Student: The target is a DUF600 family protein from Salinimonas sediminis: MNTMEKQIEILNKLANIMIESYNYKYHKLVCNFELDLEDESVGQEFYSVYDGRRSNLLLDDPDWIVSDLIFDLQNEMYLHTGGRWNAFTLTILQNGESSTDFKYG
The starting nanobody, numbered sequentially along its chain, is: QVQLVESGGGLVQAGGSLRLSCAASRRFDSIATMAWFRQAPGKEREFVAKINWYDGSTTYGDSVKGRFTISRDKGKNTVYLQMDSLKPEDTAVYYCAANHVVISSNSERVFAYWGQGTQVTVSS

The two are predicted to dock like this:
Amino acid sequence: MNTMEKQIEILNKLANIMIESYNYKYHKLVCNFELDLEDESVGQEFYSVYDGRRSNLLLDDPDWIVSDLIFDLQNEMYLHTGGRWNAFTLTILQNGESSTDFKYG
Amino acid sequence: QVQLVESGGGLVQAGGSLRLSCAASRRFDSIATMAWFRQAPGKEREFVAKINWYDGSTTYGDSVKGRFTISRDKGKNTVYLQMDSLKPEDTAVYYCAANHVVISSNSERVFAYWGQGTQVTVSS
């Protein structure tokens, strides 16, 4: 499996966790991930937006796989691009389309 | 969780037609992509077709273009695979697959939910 296919697989797993964590109507779901490489930890800010109203949420991640997925994604992108981002936003729209935004500093 | 149940498989003569169905038994309103894959004996699982649940756009594998049609019925939470002009090489177990987001890849590895499969056998 090539690195682009691996990145897509990881993004799908993250998106599925976000959607499975929330059972109500939304116009979009947003999760901000912030990496702390010294602590090997990932901060998570998860929320929904409906009619302009934000609702703060928690990801349903009982097996603690989200942090591993985030670091795996960073490594896959580093191997492909040579860059290491330290923050990442995943947005999912009600129609299932998604977008990503990576922050390098 | 999403559960997928295929139906409509069977035995058919070459040149014939068959229609497969795949119904979700739970939260279908959170599914954005439905797909069909197939696996012939001794072969890897092959992408057949996928459909965007919301806008109805479709993608087909090269080996089935022009012969197979994927469609959906939102009211029944069901996707269909109409298989026309069947050939012996279409013999396989056909699997329904789904994901919560729109998928740009046709790889089996990017689909989160799978049915148990239905056998299609095309006799020459």

Tutor: All structures here are models, and every effect on binding is a prediction drawn from them, not a measurement.

Student: What does V102->N do in the nanobody's CDR3?

Tutor: Predicted binding is about the same, so valine stays. It packs against the target's strand residues G96 and E97. Asparagine loses that packing but keeps the backbone-to-backbone hydrogen bond with G96, which may matter more.

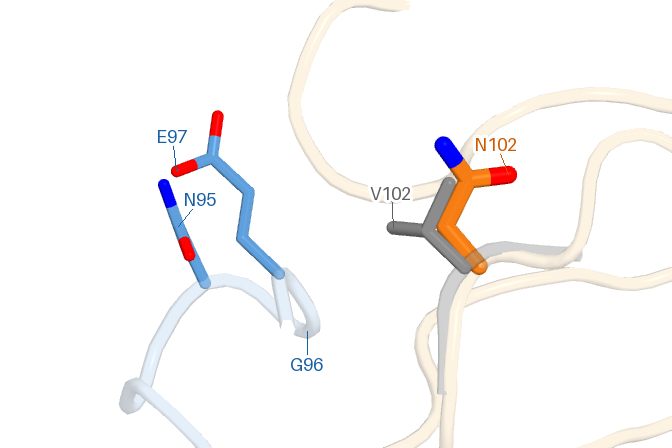
V102->N beside target N95, G96 and E97, with the old side chain gray, the new one orange and target residues blue. These views use one predicted model apiece and draw its polar contacts as dashes; some don't hold up in repeat predictions, and the text doesn't count them.

Student: And S30->L, in CDR1?

Tutor: That is a predicted loss. Serine only grazes I19 on a target helix, and with leucine the model cannot place the binder reliably. The larger side chain may not fit there.

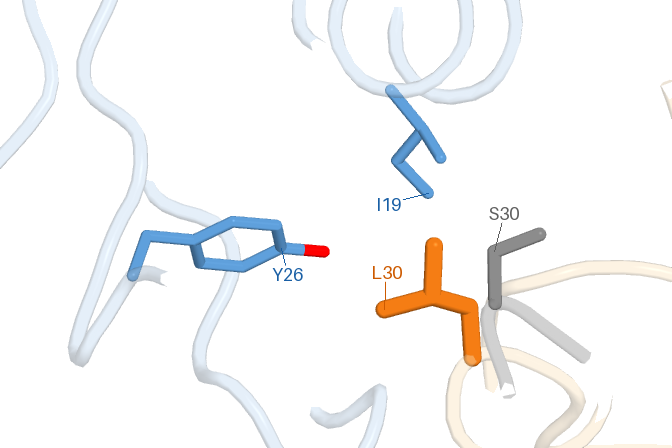
S30->L near target I19 and Y26.

Student: What about I31->R/V101->I/V110->A?

Tutor: The mutant is inferior by the score, and its pose is uncertain. In the incumbent, I31 makes no consistent contact, V101 brushes target residues including A15 and G96, and V110 rests against the target's I8. Alanine would offer I8 less surface, but no single replacement can be blamed.

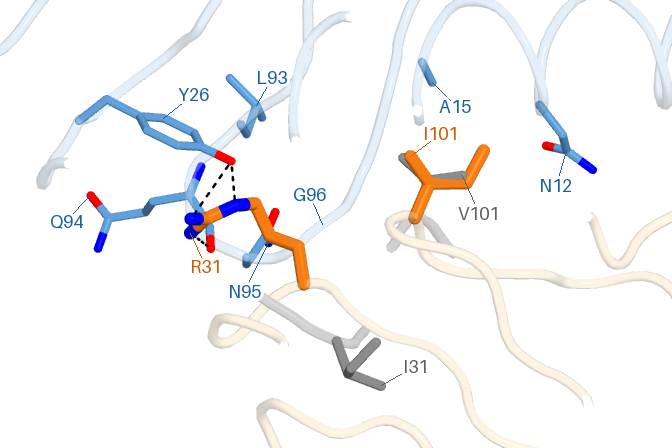
V101->I and I31->R with target N12, A15, Y26 and L93 through G96.

Student: How does S30->T fare?

Tutor: It is expected to enhance affinity and becomes the incumbent. Threonine packs against the target's I19, which serine hardly reaches. Its extra methyl group probably suits that hydrophobic neighbor, although the binder's H100 loses its packing on target E20.

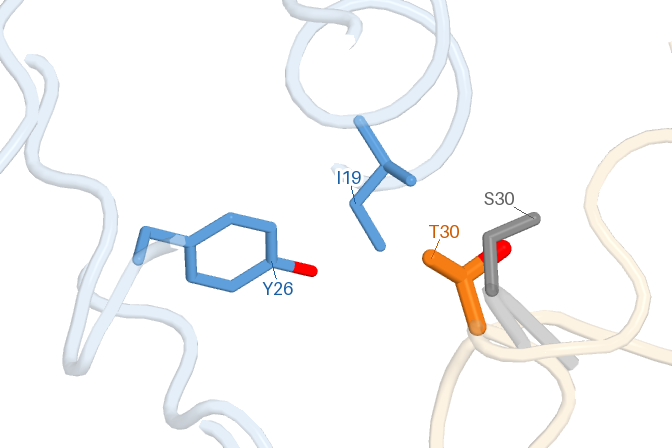
S30->T near target I19 and Y26.

Student: What happens with N99->R/V102->Y/R109->K, all in CDR3?

Tutor: Predicted binding is much weaker, and no dependable pose emerges. In the incumbent, N99 hydrogen-bonds to target N16, V102 lies against G96 and E97, and R109 against M1. Bulk at 99 or 102 could crowd the interface, but the effects cannot be separated.

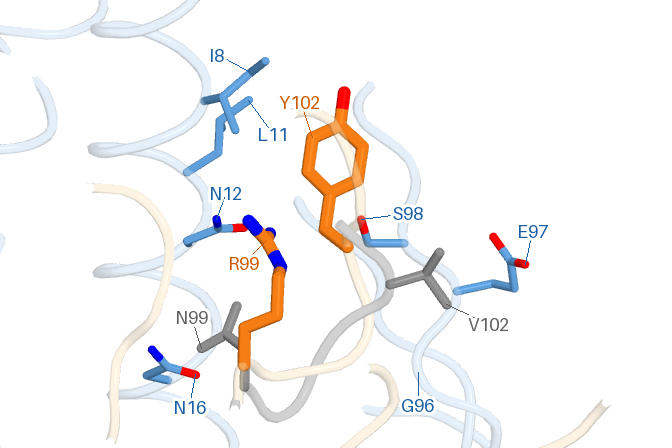
V102->Y and N99->R laid onto the incumbent's pose, near target I8, N12, N16, G96 and E97.

Student: And S105->Y?

Tutor: The score is essentially level, so serine remains. It skims the target's helical E5 and I8, while tyrosine packs against both. The ring fits, but the added contact brings no evident benefit here.

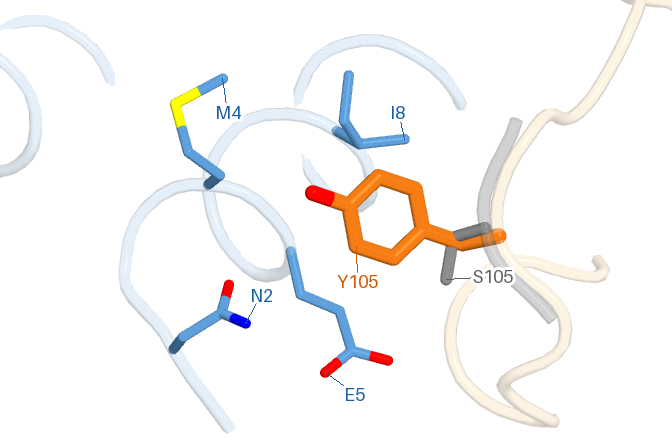
S105->Y with target N2, M4, E5 and I8.

Student: What does V102->F do?

Tutor: It is predicted to diminish binding. Valine sits against the target's G96 and E97, whereas phenylalanine leaves the pose unresolved. A large ring may be hard to accommodate where the two backbones come close enough to hydrogen-bond.

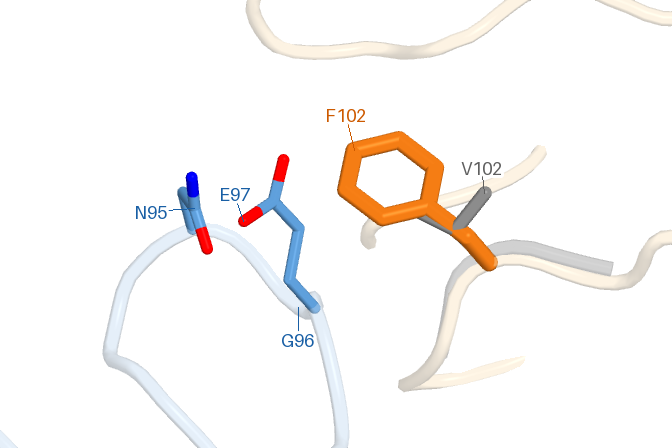
V102->F beside target N95, G96 and E97.

Student: What about V110->M?

Tutor: This is a predicted gain, and it is carried forward. Methionine keeps valine's packing on target I8 and its backbone hydrogen bond to N12, and also reaches E9. The binder's N99 gains a hydrogen bond to N12 as well. A longer, flexible side chain seems to cover this helix more fully.

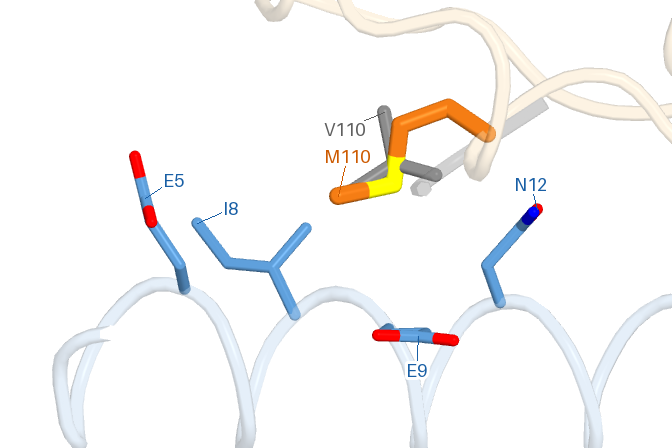
V110->M with target E5, I8, E9 and N12.

Student: And V101->L?

Tutor: Affinity is expected to stay much as it is, and the incumbent keeps valine. Valine packs on the target's G96, while leucine also contacts A15 on the helix and I92 on a strand. There appears to be room for it, but little reward.

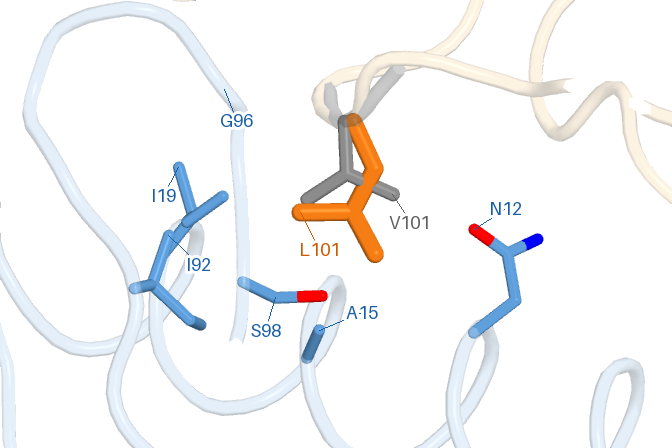
V101->L among target N12, A15, I19, I92, G96 and S98.

Student: How does N99->M/H100->L/V101->H come out?

Tutor: It is far inferior by the score, with no trustworthy placement. In the incumbent, N99 hydrogen-bonds to target N12 and N16, H100 packs on N16, I19 and E20, and V101 on G96. Methionine and leucine side chains cannot hydrogen-bond like the polar ones they replace, though histidine at 101 may share the blame.

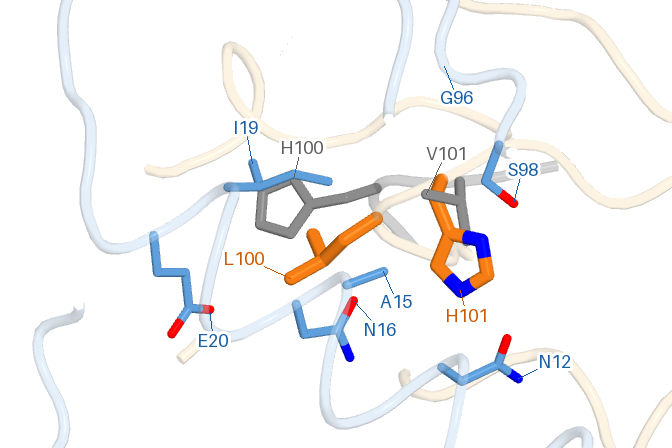
V101->H and H100->L near target N12, A15, N16, I19, E20 and G96.

Student: What about V102->M?

Tutor: Predicted binding is weaker. The backbone hydrogen bond with target G96 survives, but packing shifts from G96 and E97 to N95 and E97. Together with the phenylalanine and asparagine results, this suggests that the position prefers a compact side chain.

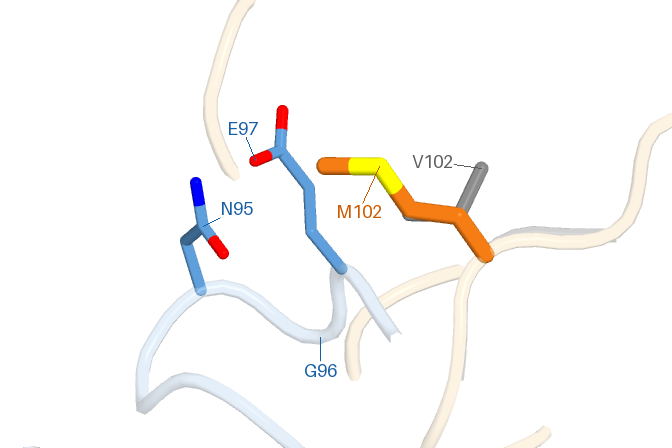
V102->M beside target N95, G96 and E97.

Student: And Y113->F, at the end of CDR3?

Tutor: The mutant is superior by the score and takes over as incumbent. Tyrosine hydrogen-bonds to the target's E20, while phenylalanine, lacking the hydroxyl, makes only glancing contact. The contacts do not explain the gain, though that bond is evidently dispensable in the model.

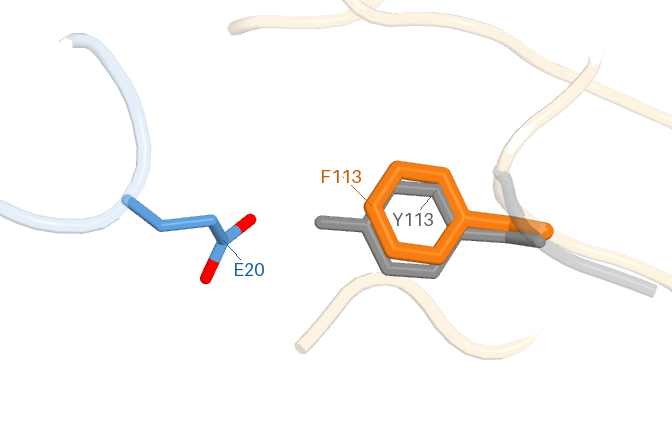
Y113->F beside target E20.

Student: What does T30->S do at this point?

Tutor: It is expected to reduce affinity, so threonine stays. Packing on the target's I19 fades to a light touch. This mirrors the earlier gain and supports a role for the methyl group in this background.

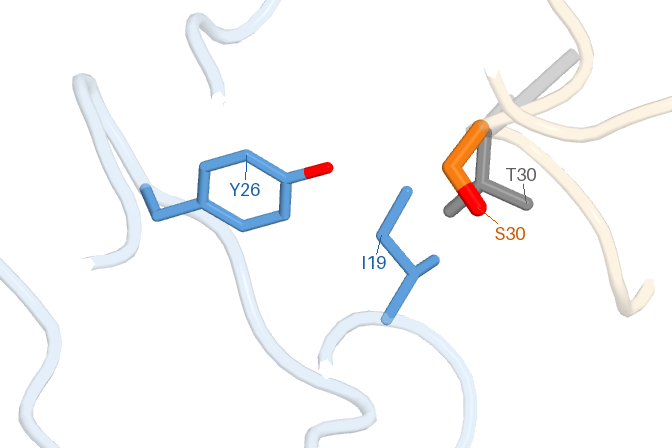
T30->S near target I19 and Y26.

Student: And R109->F?

Tutor: That is a large predicted loss. Arginine packs against the target's E9 and forms a salt bridge with it, while phenylalanine scarcely meets it. An uncharged ring cannot pair with a carboxylate that way, so the missing positive charge is the likely cause.

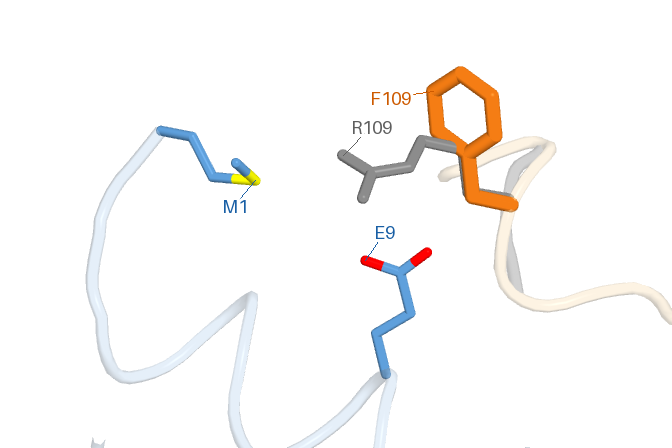
R109->F with target M1 and E9.

Student: What happens with T30->Y/Y54->F/A112->V?

Tutor: Binding is predicted to diminish sharply, and the model settles on no convincing pose. In the incumbent, T30 packs on target I19, Y54 in CDR2 packs on N95, and A112 just brushes N16. Bulk at 30 is a suspect, given leucine's result, but the other replacements are never examined alone.

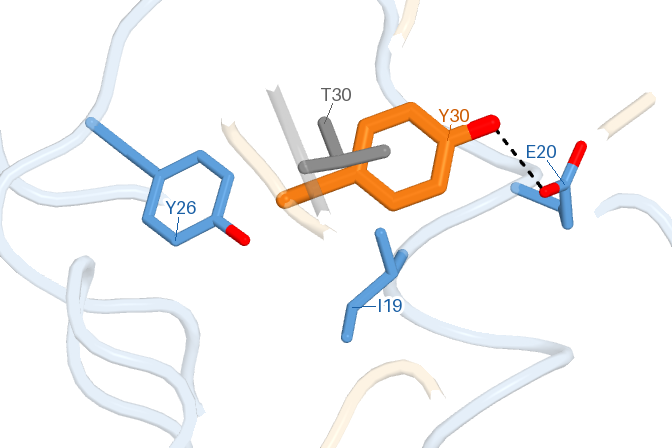
T30->Y near target I19, E20 and Y26.

Student: How about H100->R/A112->Q/F113->W?

Tutor: Predicted binding is far weaker, again without a reliable pose. The incumbent's H100 lies across target N16, I19 and E20 and hydrogen-bonds to E20, while A112 and F113 lightly touch N16 and E20, respectively. All three side chains grow, so together they may overcrowd this stretch of helix.

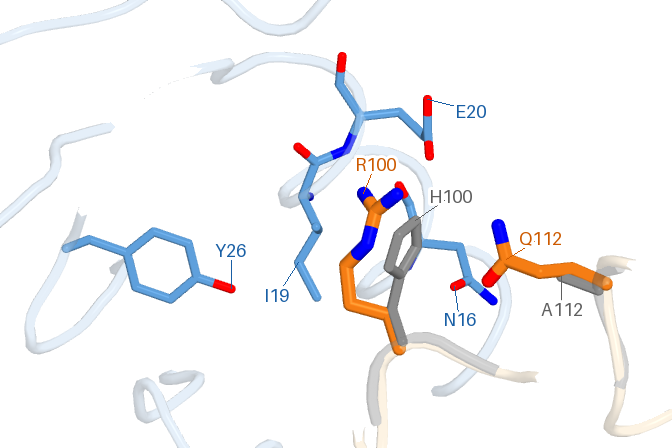
H100->R and A112->Q laid onto the incumbent's pose, near target N16, I19, E20 and Y26.

Student: And R27->W/N99->D/S105->N?

Tutor: The mutant is expected to reduce affinity greatly. In CDR1, R27 hydrogen-bonds to the target's N23 and the backbone of I19 and Y22, whereas tryptophan finds no lasting contact. Aspartate at 99 keeps the bond to target N12 but loses N16. Asparagine at 105 gives up the hydrogen bond that serine now makes to target E5. Packing also shifts at the binder's V101 and M110, so several things could contribute.

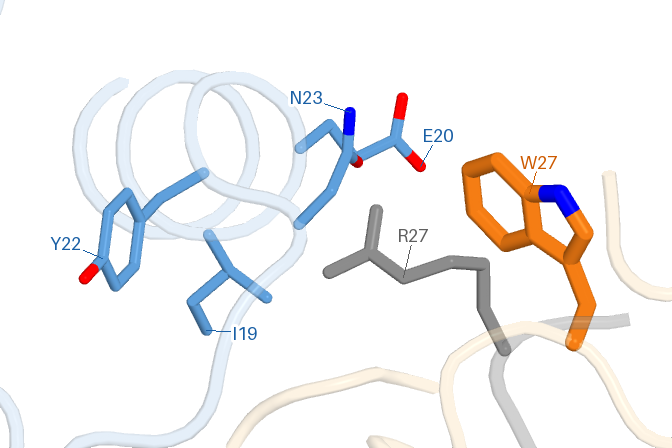
R27->W with target I19, E20, Y22 and N23.

Student: What does R27->H do by itself?

Tutor: It too is a large predicted loss. Histidine only skims target E20 and N23, and arginine's hydrogen bonds disappear. A new backbone hydrogen bond from the binder's H100 to target N16 does not compensate. Arginine's reach and multiple donors probably suit the exposed backbone carbonyls where this helix ends.

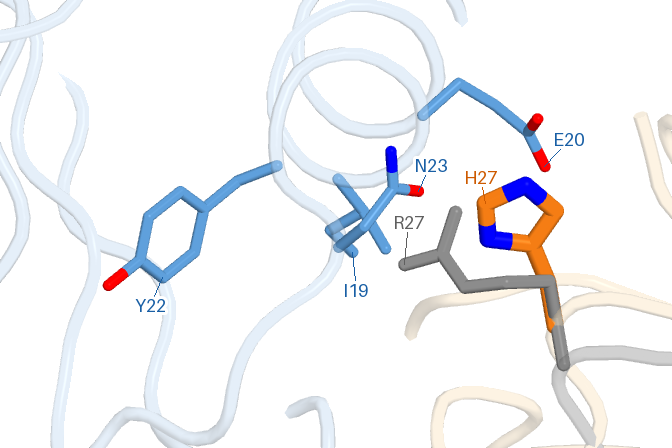
R27->H with target I19, E20, Y22 and N23.

Student: What about T30->S/V102->N/S105->Y?

Tutor: The combination is predicted to boost binding and becomes the incumbent. Serine at 30 loosens contact with target I19. Asparagine at 102 retains the backbone bond with G96 and now hydrogen-bonds to E97. Tyrosine at 105 trades serine's bond to target E5 for packing on E5 and I8, while the binder's S107 gains a bond to E5. Separately, these replacements are unfavorable or neutral, albeit in differing backgrounds, so they may cooperate, and none earns the credit alone.

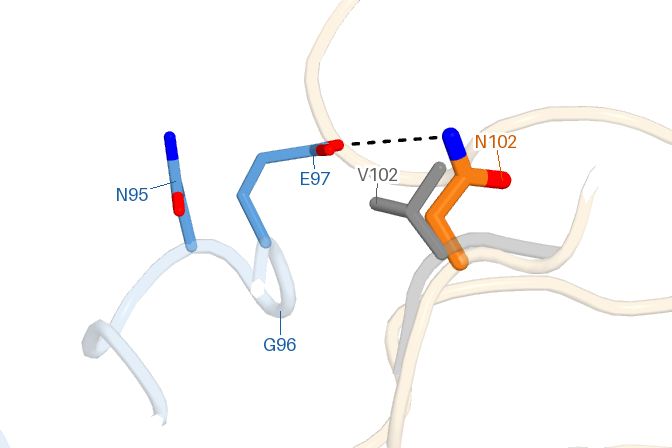
V102->N beside target N95, G96 and E97.

Student: Which design is best overall?

Tutor: That one, which carries V102->N/S105->Y/V110->M/Y113->F relative to the start, with position 30 back at serine. Its predicted binding is much stronger than the starting nanobody's, and its interface is modeled with confidence.

Its sequence is: QVQLVESGGGLVQAGGSLRLSCAASRRFDSIATMAWFRQAPGKEREFVAKINWYDGSTTYGDSVKGRFTISRDKGKNTVYLQMDSLKPEDTAVYYCAANHVNISYNSERMFAFWGQGTQVTVSS

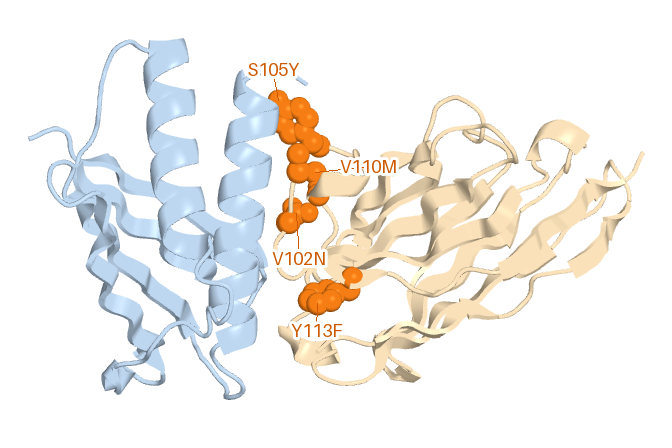
The whole final complex, with the target pale blue, the binder pale orange and side chains that differ from the start as orange spheres.

Student: So what does this target want from a binder?

Tutor: The predictions favor two arginine anchors. The binder's R27 bonds to the target's N23 and the backbone of I19 and Y22, and pairs with E20, while R109 pairs with target E5 and E9. Between them, the predictions favor keeping polar N99 against target N12 and N16, and H100 against N16, I19 and E20, although those two are only ever replaced in groups.

Around the target's I8, they favor hydrophobic cover from methionine at binder position 110, accompanied by I103 and Y105. Position 102 suits a compact valine or asparagine that preserves the backbone bond with target G96. Position 101 accepts valine or leucine, and 113 prefers phenylalanine to tyrosine. Position 30 suits a small residue: threonine wins as a single replacement, yet serine serves in the best combination.

The predictions disfavor swapping either arginine for the aromatic residues tried, or adding bulk at 30 or 102. Extra contact alone does not guarantee a predicted gain.